# Editing a minibinder against prefoldin subunit 4

The target is prefoldin subunit 4 from Ostreococcus: MSAAKEVTWEDQQRICAFSRMNARAHEINSEIKHKEKQIDDLDEASTELAVNDEDDACVLMGECFVKMDNEQAEAKVEAMLTRERAALEALKGERKVLREGMEELKKKLYERLGNSINLEE

The starting design is a 77-residue minibinder: SPLSPEEREERQREVSQKRNEALLDFLQGNDGTPTLEAVEAYKAKLRQIFAEGGADDEEIEEQLFANASFAQSLADQ

Modelled complex:
């Protein structure tokens, strides 16, 4: 067994950065699940609008349903889908950056400290 | 003439390395709540990195959104 290396200030800063990145990655995973649910709900609303016999439809906007004609409702739902899908892709992009940064920190810390450190993800 | 596949891959690795270094520097320099000035300086560094890597303005905006959201969220706390 190699002699344990003393943890330097720089090592401590890397561990702290890893921990902050990991916490954000967990938040992002929850946000992704929420966005996926929102997109599924909007897709269902789009399907319901396609078969709506009425002149009007109610669209959920924030905490309220807002009544509008079917053409306006379809356009609104499509705009919301576009926006939410773009937001989902942005979250996935941020997660990728964090994972890549976390992997680099892990490699540097493992090379320095070996098995004396355990980085929980 | 266009870059070879090997040259493009090396450029991409350099961009990724610089991006990761910039994030680490930002986190180490801002161990509490970062100021708006610090976040804007970090964004400016990212813009420079992506531009030097060959990204056009549209790609830079997309990369900034993906890469700066974390820093912005820290400042918003």

The site of interest lies on the target's helices, spanning Gln13 to Arg24 and Ala90 to Lys108. It mixes nonpolar side chains, such as Met21, Val97 and Leu98, with charged ones, such as Arg20, Glu94 and Glu100.

Every structure and binding effect here is inferred by computation, not observed in an experiment. Edits always refer to the binder, and each mutant is compared with the baseline, the best design up to that point.

## Mutant 1: p.Leu27Ile, p.Ala66Met, p.Asn67Glu, p.Ser69His

Let's talk about p.Leu27Ile in helix 1, combined with p.Ala66Met, p.Asn67Glu and p.Ser69His in helix 3. The starting design cannot be placed reliably on the target, so its residues have no assignable contacts. The combination hurts predicted binding. The mutant's placement is also uncertain, which leaves no structural explanation.

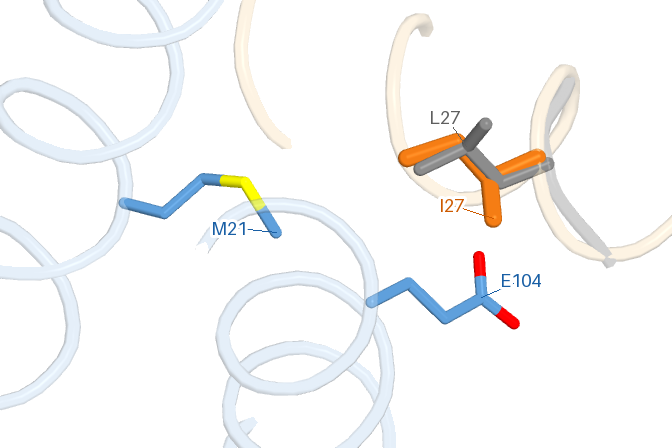
The p.Leu27Ile edit near target Met21 and Glu104, with the old binder laid onto the new pose, the old side chain gray, the new one orange and target residues blue. Here and below, any dashes link polar atoms that lie close in one sampled model; the discussion ignores those that don't recur across predictions.

## Mutant 2: p.Arg19Phe, p.Gln28Tyr

The edits p.Arg19Phe and p.Gln28Tyr replace polar side chains in helix 1 with aromatic rings. Our model suggests that the pair hinders recognition of the target. Rings offer surface to bury, but no dependable binding arrangement emerges.

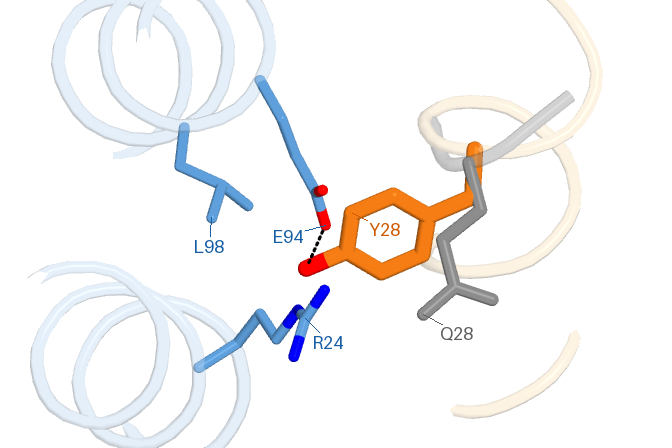
The p.Gln28Tyr edit with target Arg24, Glu94 and Leu98, the old binder overlaid on the new pose.

## Mutant 3: p.Leu74Pro

In helix 3, p.Leu74Pro is predicted to be unfavorable for binding. Neither design has trustworthy contacts. Proline lacks the backbone amide hydrogen that helices use for hydrogen bonding, so it may fray the end of this one.

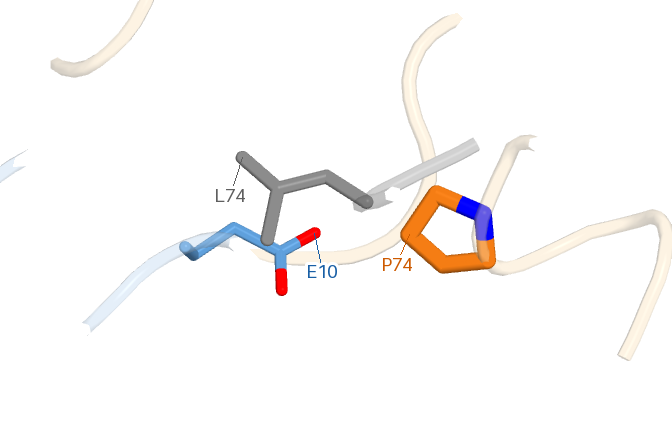
The p.Leu74Pro edit with target Glu10, the old binder overlaid on the new pose.

## Mutant 4: p.Asn67Arg

Now, when it comes to p.Asn67Arg, which adds a positive charge to helix 3, predicted binding stays about where it was. Arginine could in principle pair with an acidic target residue, but the binder's position remains unresolved, and the edit is not kept.

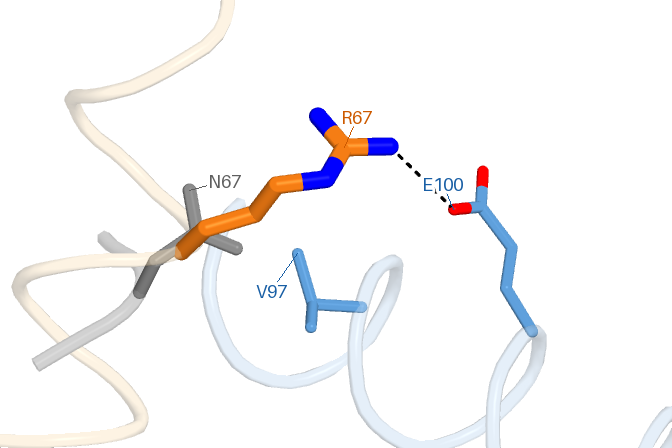
The p.Asn67Arg edit beside target Val97 and Glu100.

## Mutant 5: p.Leu24Pro

Let's turn to p.Leu24Pro, within helix 1. It hurts modelled binding. There is no reliable interface to inspect, although proline plausibly distorts the helix as well as removing a sizable nonpolar side chain.

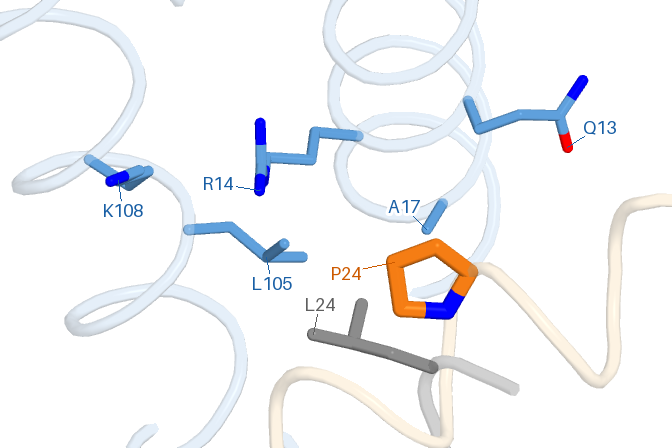
The p.Leu24Pro edit among target Gln13, Arg14, Ala17, Leu105 and Lys108.

## Mutant 6: p.Arg19Gly, p.Ser69Tyr

Here p.Arg19Gly strips a side chain from helix 1, while p.Ser69Tyr enlarges one in helix 3. The model suggests that together they hinder recognition. Docking remains uncertain, and we cannot separate their effects.

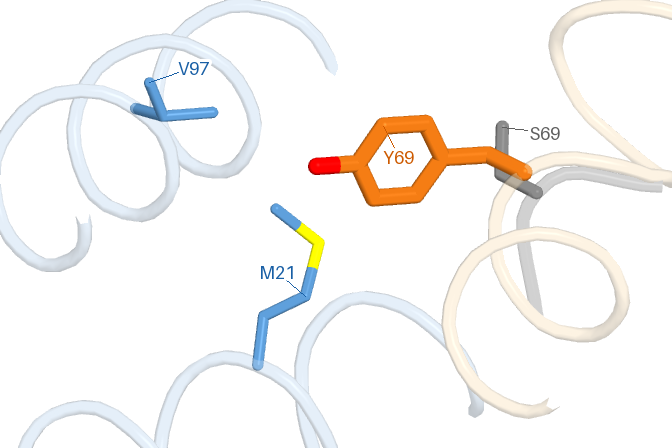
The p.Ser69Tyr edit with target Met21 and Val97, the old binder overlaid on the new pose.

## Mutant 7: p.Arg19Tyr, p.Leu24Ile, p.Gln28Pro, p.Phe70Leu

Helix 1 receives p.Arg19Tyr, p.Leu24Ile and p.Gln28Pro, and helix 3 receives p.Phe70Leu. The set is computed to be unfavorable for binding, and it yields no credible pose. Proline in a helix is a reasonable suspect, but a result for a group is no verdict on any one member.

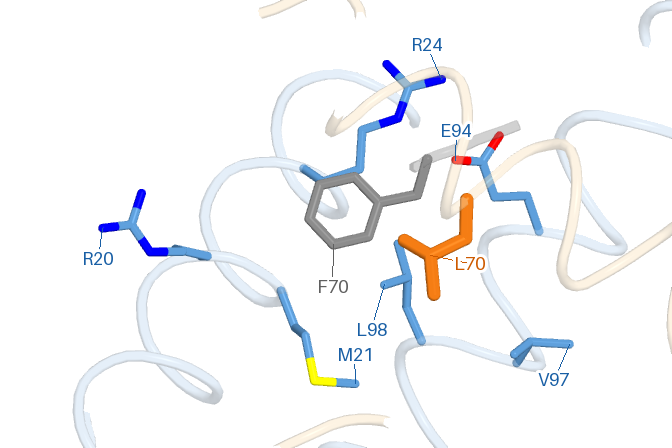
The p.Phe70Leu edit among target Arg20, Met21, Arg24, Glu94, Val97 and Leu98.

## Mutant 8: p.Leu23Arg

With p.Leu23Arg, which trades a nonpolar side chain in helix 1 for a charged one, predicted binding gets worse. Burying a charge is generally costly, but the placement is too uncertain to say whether that happens here.

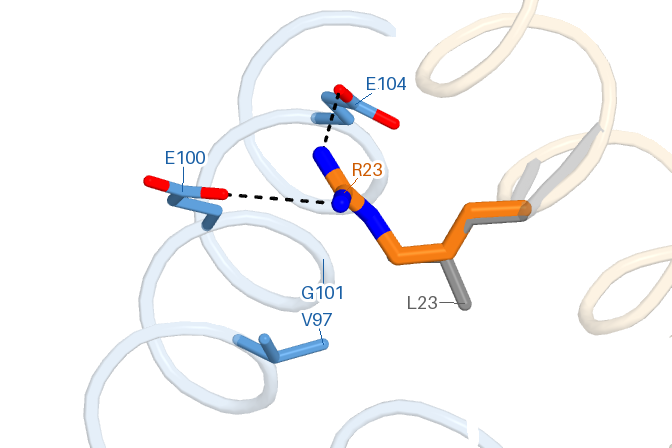
The p.Leu23Arg edit with target Val97, Glu100, Gly101 and Glu104, the old binder overlaid on the new pose.

## Mutant 9: p.Asn20Lys, p.Ala66Lys

Let's consider p.Asn20Lys and p.Ala66Lys, which add positive charge to helices 1 and 3. They hurt predicted binding, with no dependable contacts to explain why. The starting design remains the baseline.

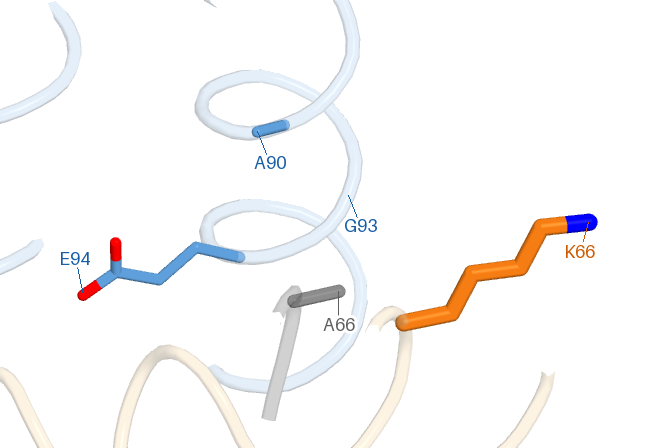
The p.Ala66Lys edit beside target Ala90, Gly93 and Glu94.

## Mutant 10: p.Gln17Glu, p.Gln28Met, p.Glu37Ala, p.Gln63Leu

This mutant combines p.Gln17Glu and p.Gln28Met in helix 1, p.Glu37Ala in helix 2 and p.Gln63Leu in helix 3. None of the old residues has a known target partner. Our model suggests that the combination greatly enhances recognition, and all four edits enter the baseline.

The binder now has a defined pose. Its Met28 rests against target Gln13 and Arg14, whose side chains have hydrocarbon stems beneath their polar tips. Binder Glu17, Ala37 and Leu63 make no persistent contact with the target. Met28 is therefore the tempting explanation, but the others could act through the binder's fold or charge, and this mutant isolates none of them.

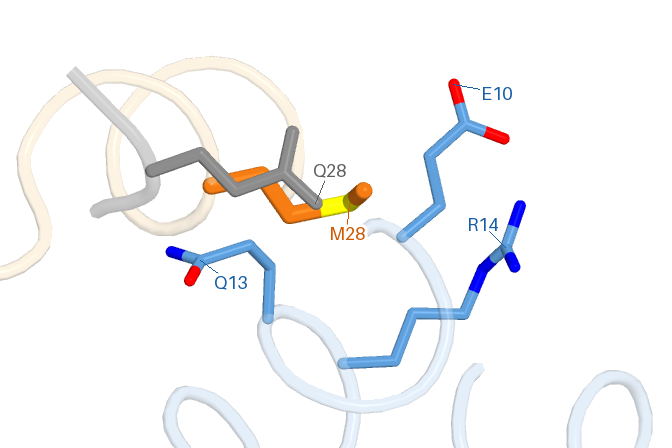
The p.Gln28Met edit beside target Glu10, Gln13 and Arg14.

## Mutant 11: p.Arg19Lys, p.Asn20His, p.Met28Gln, p.Asn30Ser

The edits are p.Arg19Lys, p.Asn20His and p.Met28Gln in helix 1, plus p.Asn30Ser in the following loop. In the baseline, binder Arg19 forms a salt bridge with target Glu100, lies against Val97 and sits near the like charge of Lys96. Binder Asn20 touches target Glu100, binder Met28 meets target Gln13 and Arg14, and binder Asn30 makes a backbone hydrogen bond to target Arg20.

The set is predicted to be strongly unfavorable for binding and is discarded. The binder no longer docks convincingly. Restoring glutamine at position 28 may undo useful packing, though the other edits could share responsibility.

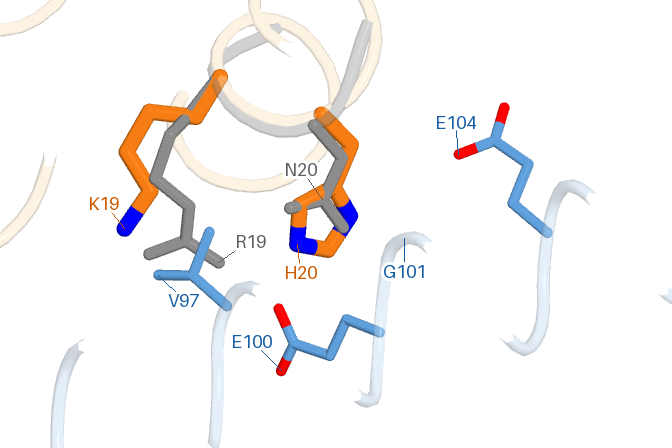
The p.Asn20His and p.Arg19Lys edits with target Val97, Glu100, Gly101 and Glu104, the mutant overlaid on the earlier design's pose.

## Mutant 12: p.Gly32Glu

Binder Gly32, in the loop, makes a backbone hydrogen bond to target Arg20. When it comes to p.Gly32Glu, modelled binding gets worse, so glycine stays.

Glu32 loses that bond and finds no lasting target contact. An acid near an arginine looks attractive on paper, but glycine allows backbone angles that other residues adopt poorly. The loop probably needs that freedom to reach its partner.

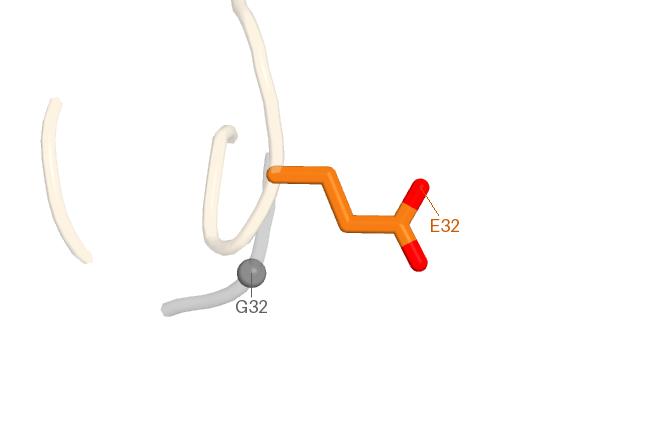
The p.Gly32Glu edit, with no target residue close enough to draw.

## Mutant 13: p.Leu24Ile

Let's talk about p.Leu24Ile on its own. Binder Leu24, in helix 1, sits against target Glu104 and Leu105. The edit helps predicted binding and joins the baseline.

Ile24 keeps those neighbors and also reaches target Gly101. Glycine leaves a shallow hollow on a helix surface, and isoleucine, which branches closer to the backbone than leucine, may fit it better. The same edit appears in mutant 7, where its companions or the different background presumably mask the benefit.

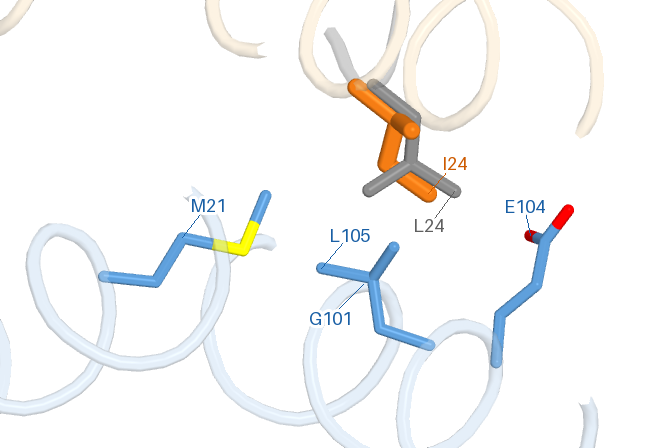
The p.Leu24Ile edit among target Met21, Gly101, Glu104 and Leu105.

## Mutant 14: p.Leu27Tyr, p.Asn30Ser

Here p.Leu27Tyr in helix 1 accompanies p.Asn30Ser in the loop. Binder Leu27 nestles against target Ala17 and Met21, while binder Asn30 has its backbone hydrogen bond to target Arg20. The model suggests that the pair severely hinders recognition, and neither edit is kept.

Ser30 preserves the backbone bond. Tyr27 leaves target Ala17, touches Met21 and Leu98, and makes a backbone hydrogen bond to Arg20. Elsewhere, binder Glu21 gains a salt bridge to target Lys108, and binder Leu23 meets target Val97. However, binder Gly32 loses its bond to target Arg20, and binder Phe70 exchanges target Arg20 and Arg24 for Glu94.

The bulky tyrosine may force this rearrangement, although serine's role is not isolated. Notice that new contacts need not repay the loss of old ones.

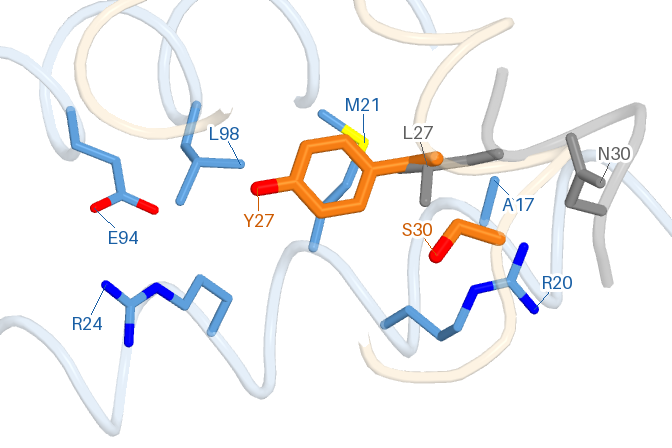
The p.Leu27Tyr and p.Asn30Ser edits among target Ala17, Arg20, Met21, Arg24, Glu94 and Leu98.

## Mutant 15: p.Met28Val

The edit p.Met28Val shortens the helix 1 side chain that lies against target Gln13 and Arg14. It is predicted to be favorable for binding and is carried forward.

Val28 touches the same residues, so the contacts alone do not explain the gain. Perhaps compact valine supplies similar packing while giving up less freedom of movement than flexible methionine.

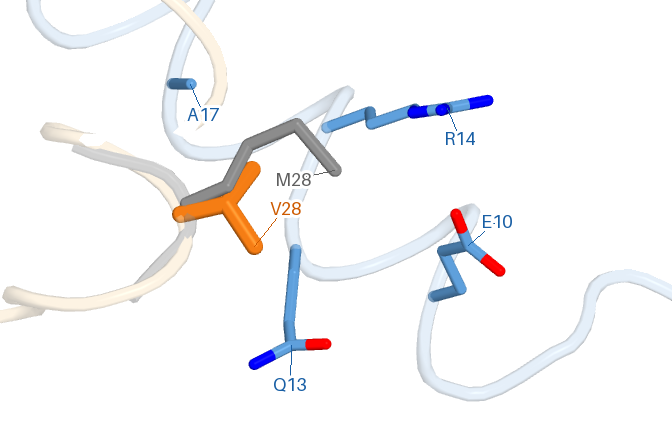
The p.Met28Val edit beside target Glu10, Gln13, Arg14 and Ala17.

## Mutant 16: p.Arg19Lys, p.Glu21Gln

In helix 1, binder Arg19 forms a salt bridge with target Glu100, and binder Glu21 only grazes target Lys108. With p.Arg19Lys and p.Glu21Gln together, computed binding gets better, and both enter the baseline.

Lys19 retains the salt bridge, and Gln21 hydrogen-bonds to target Lys108, while binder Ala66 loses contact with target Gly93. A well-placed neutral amide may serve better than a loosely engaged charge, but the credit belongs to the pair.

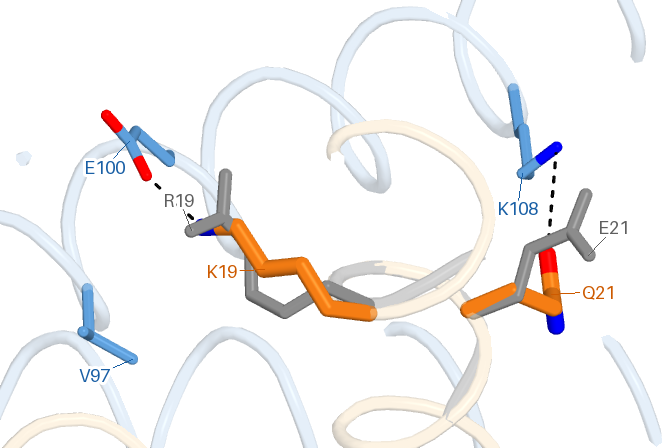
The p.Arg19Lys and p.Glu21Gln edits with target Val97, Glu100 and Lys108.

## Mutant 17: p.Lys19Arg, p.Asp31Trp, p.Phe70Glu, p.Leu74Ile

Let's examine p.Lys19Arg in helix 1, p.Asp31Trp in the loop, and p.Phe70Glu and p.Leu74Ile in helix 3. Binder Lys19 pairs with target Glu100. Binder Asp31 makes a backbone hydrogen bond to target Arg20, which binder Leu74 just brushes. Binder Phe70 lies among target Arg20, Met21, Arg24 and Leu98.

These edits badly hurt predicted binding and are dropped. No reliable pose survives. A likely cause is replacing the Phe70 ring with a charge beside nonpolar target residues, though tryptophan could also disturb the loop.

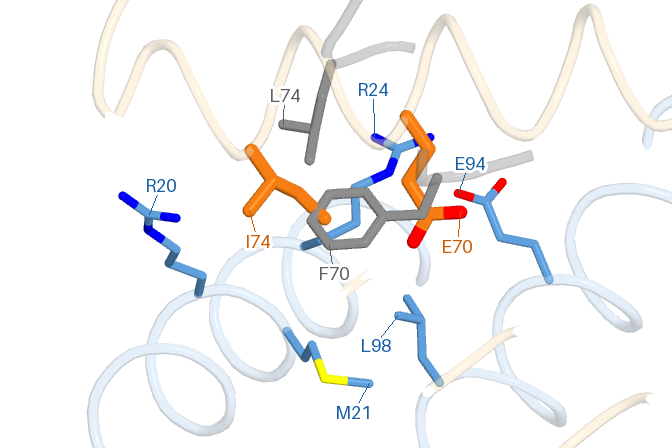
The p.Phe70Glu and p.Leu74Ile edits among target Arg20, Met21, Arg24, Glu94 and Leu98.

## Mutant 18: p.Leu74Tyr

The edit p.Leu74Tyr enlarges a helix 3 residue that has only glancing contact with target Arg20. Our model suggests that it greatly hinders recognition, so leucine stays.

Tyr74 presses against target Ala90 and Glu94 and hydrogen-bonds to Glu94, but the binder adopts a different pose. These local contacts probably come at the expense of a better overall fit.

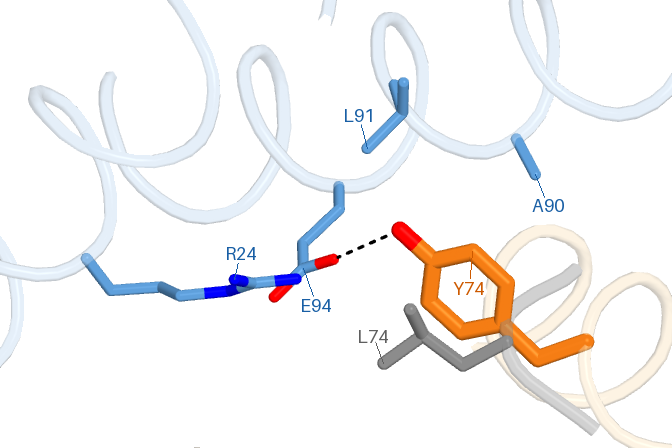
The p.Leu74Tyr edit with target Arg24, Ala90, Leu91 and Glu94, the old binder overlaid on the new pose.

## The resulting design

The best design overall is mutant 16: SPLSPEEREERQREVSEKKNQALIDFLVGNDGTPTLAAVEAYKAKLRQIFAEGGADDEEIEELLFANASFAQSLADQ

Relative to the start, it carries p.Gln17Glu, p.Arg19Lys, p.Glu21Gln, p.Leu24Ile, p.Gln28Val, p.Glu37Ala and p.Gln63Leu. Its predicted binding is far better, and its interface is modelled with confidence.

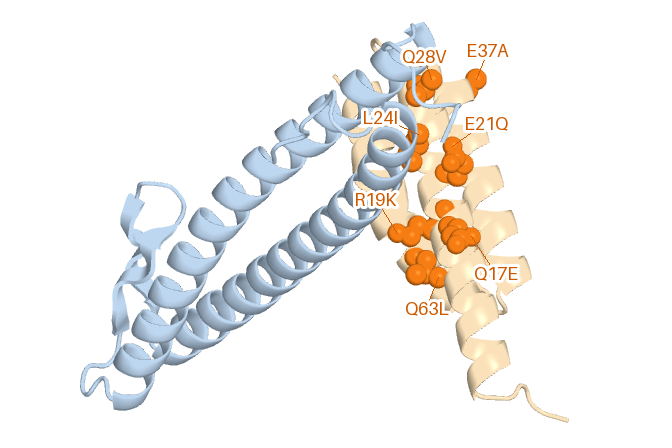
The whole final complex, with the target pale blue, the binder pale orange and side chains that differ from the start as orange spheres.

## What this target wants from a binder

The predictions favor a nonpolar center, with binder Leu23, Leu27 and Phe70 gathered around target Met21. Beside it, they favor compact, branched side chains: isoleucine at binder position 24, against target Glu104 and Leu105, and valine at 28, against target Gln13 and Arg14. These two preferences each rest on an isolated edit.

Polar contacts complete the modelled interface. Binder Lys19 and Gln21, favored as a pair, engage target Glu100 and Lys108, respectively. The binder loop from Asn30 to Gly32 makes backbone hydrogen bonds to target Arg20, with glycine preferred over glutamate at 32. Binder Asn20 lies against target Glu100, Gly101 and Glu104, while binder Phe65, Asn67 and Ser69 meet target Ala90, Val97 and Glu94, respectively, although their ideal side chains are not established.

The predictions disfavor proline at binder positions 24 and 74, arginine at 23 and tyrosine at 74. Combined edits also caution against tyrosine at 27 and glutamate at 70. Once a pose is established, they favor modest changes in shape and polarity that preserve both the nonpolar center and the loop's hold on target Arg20.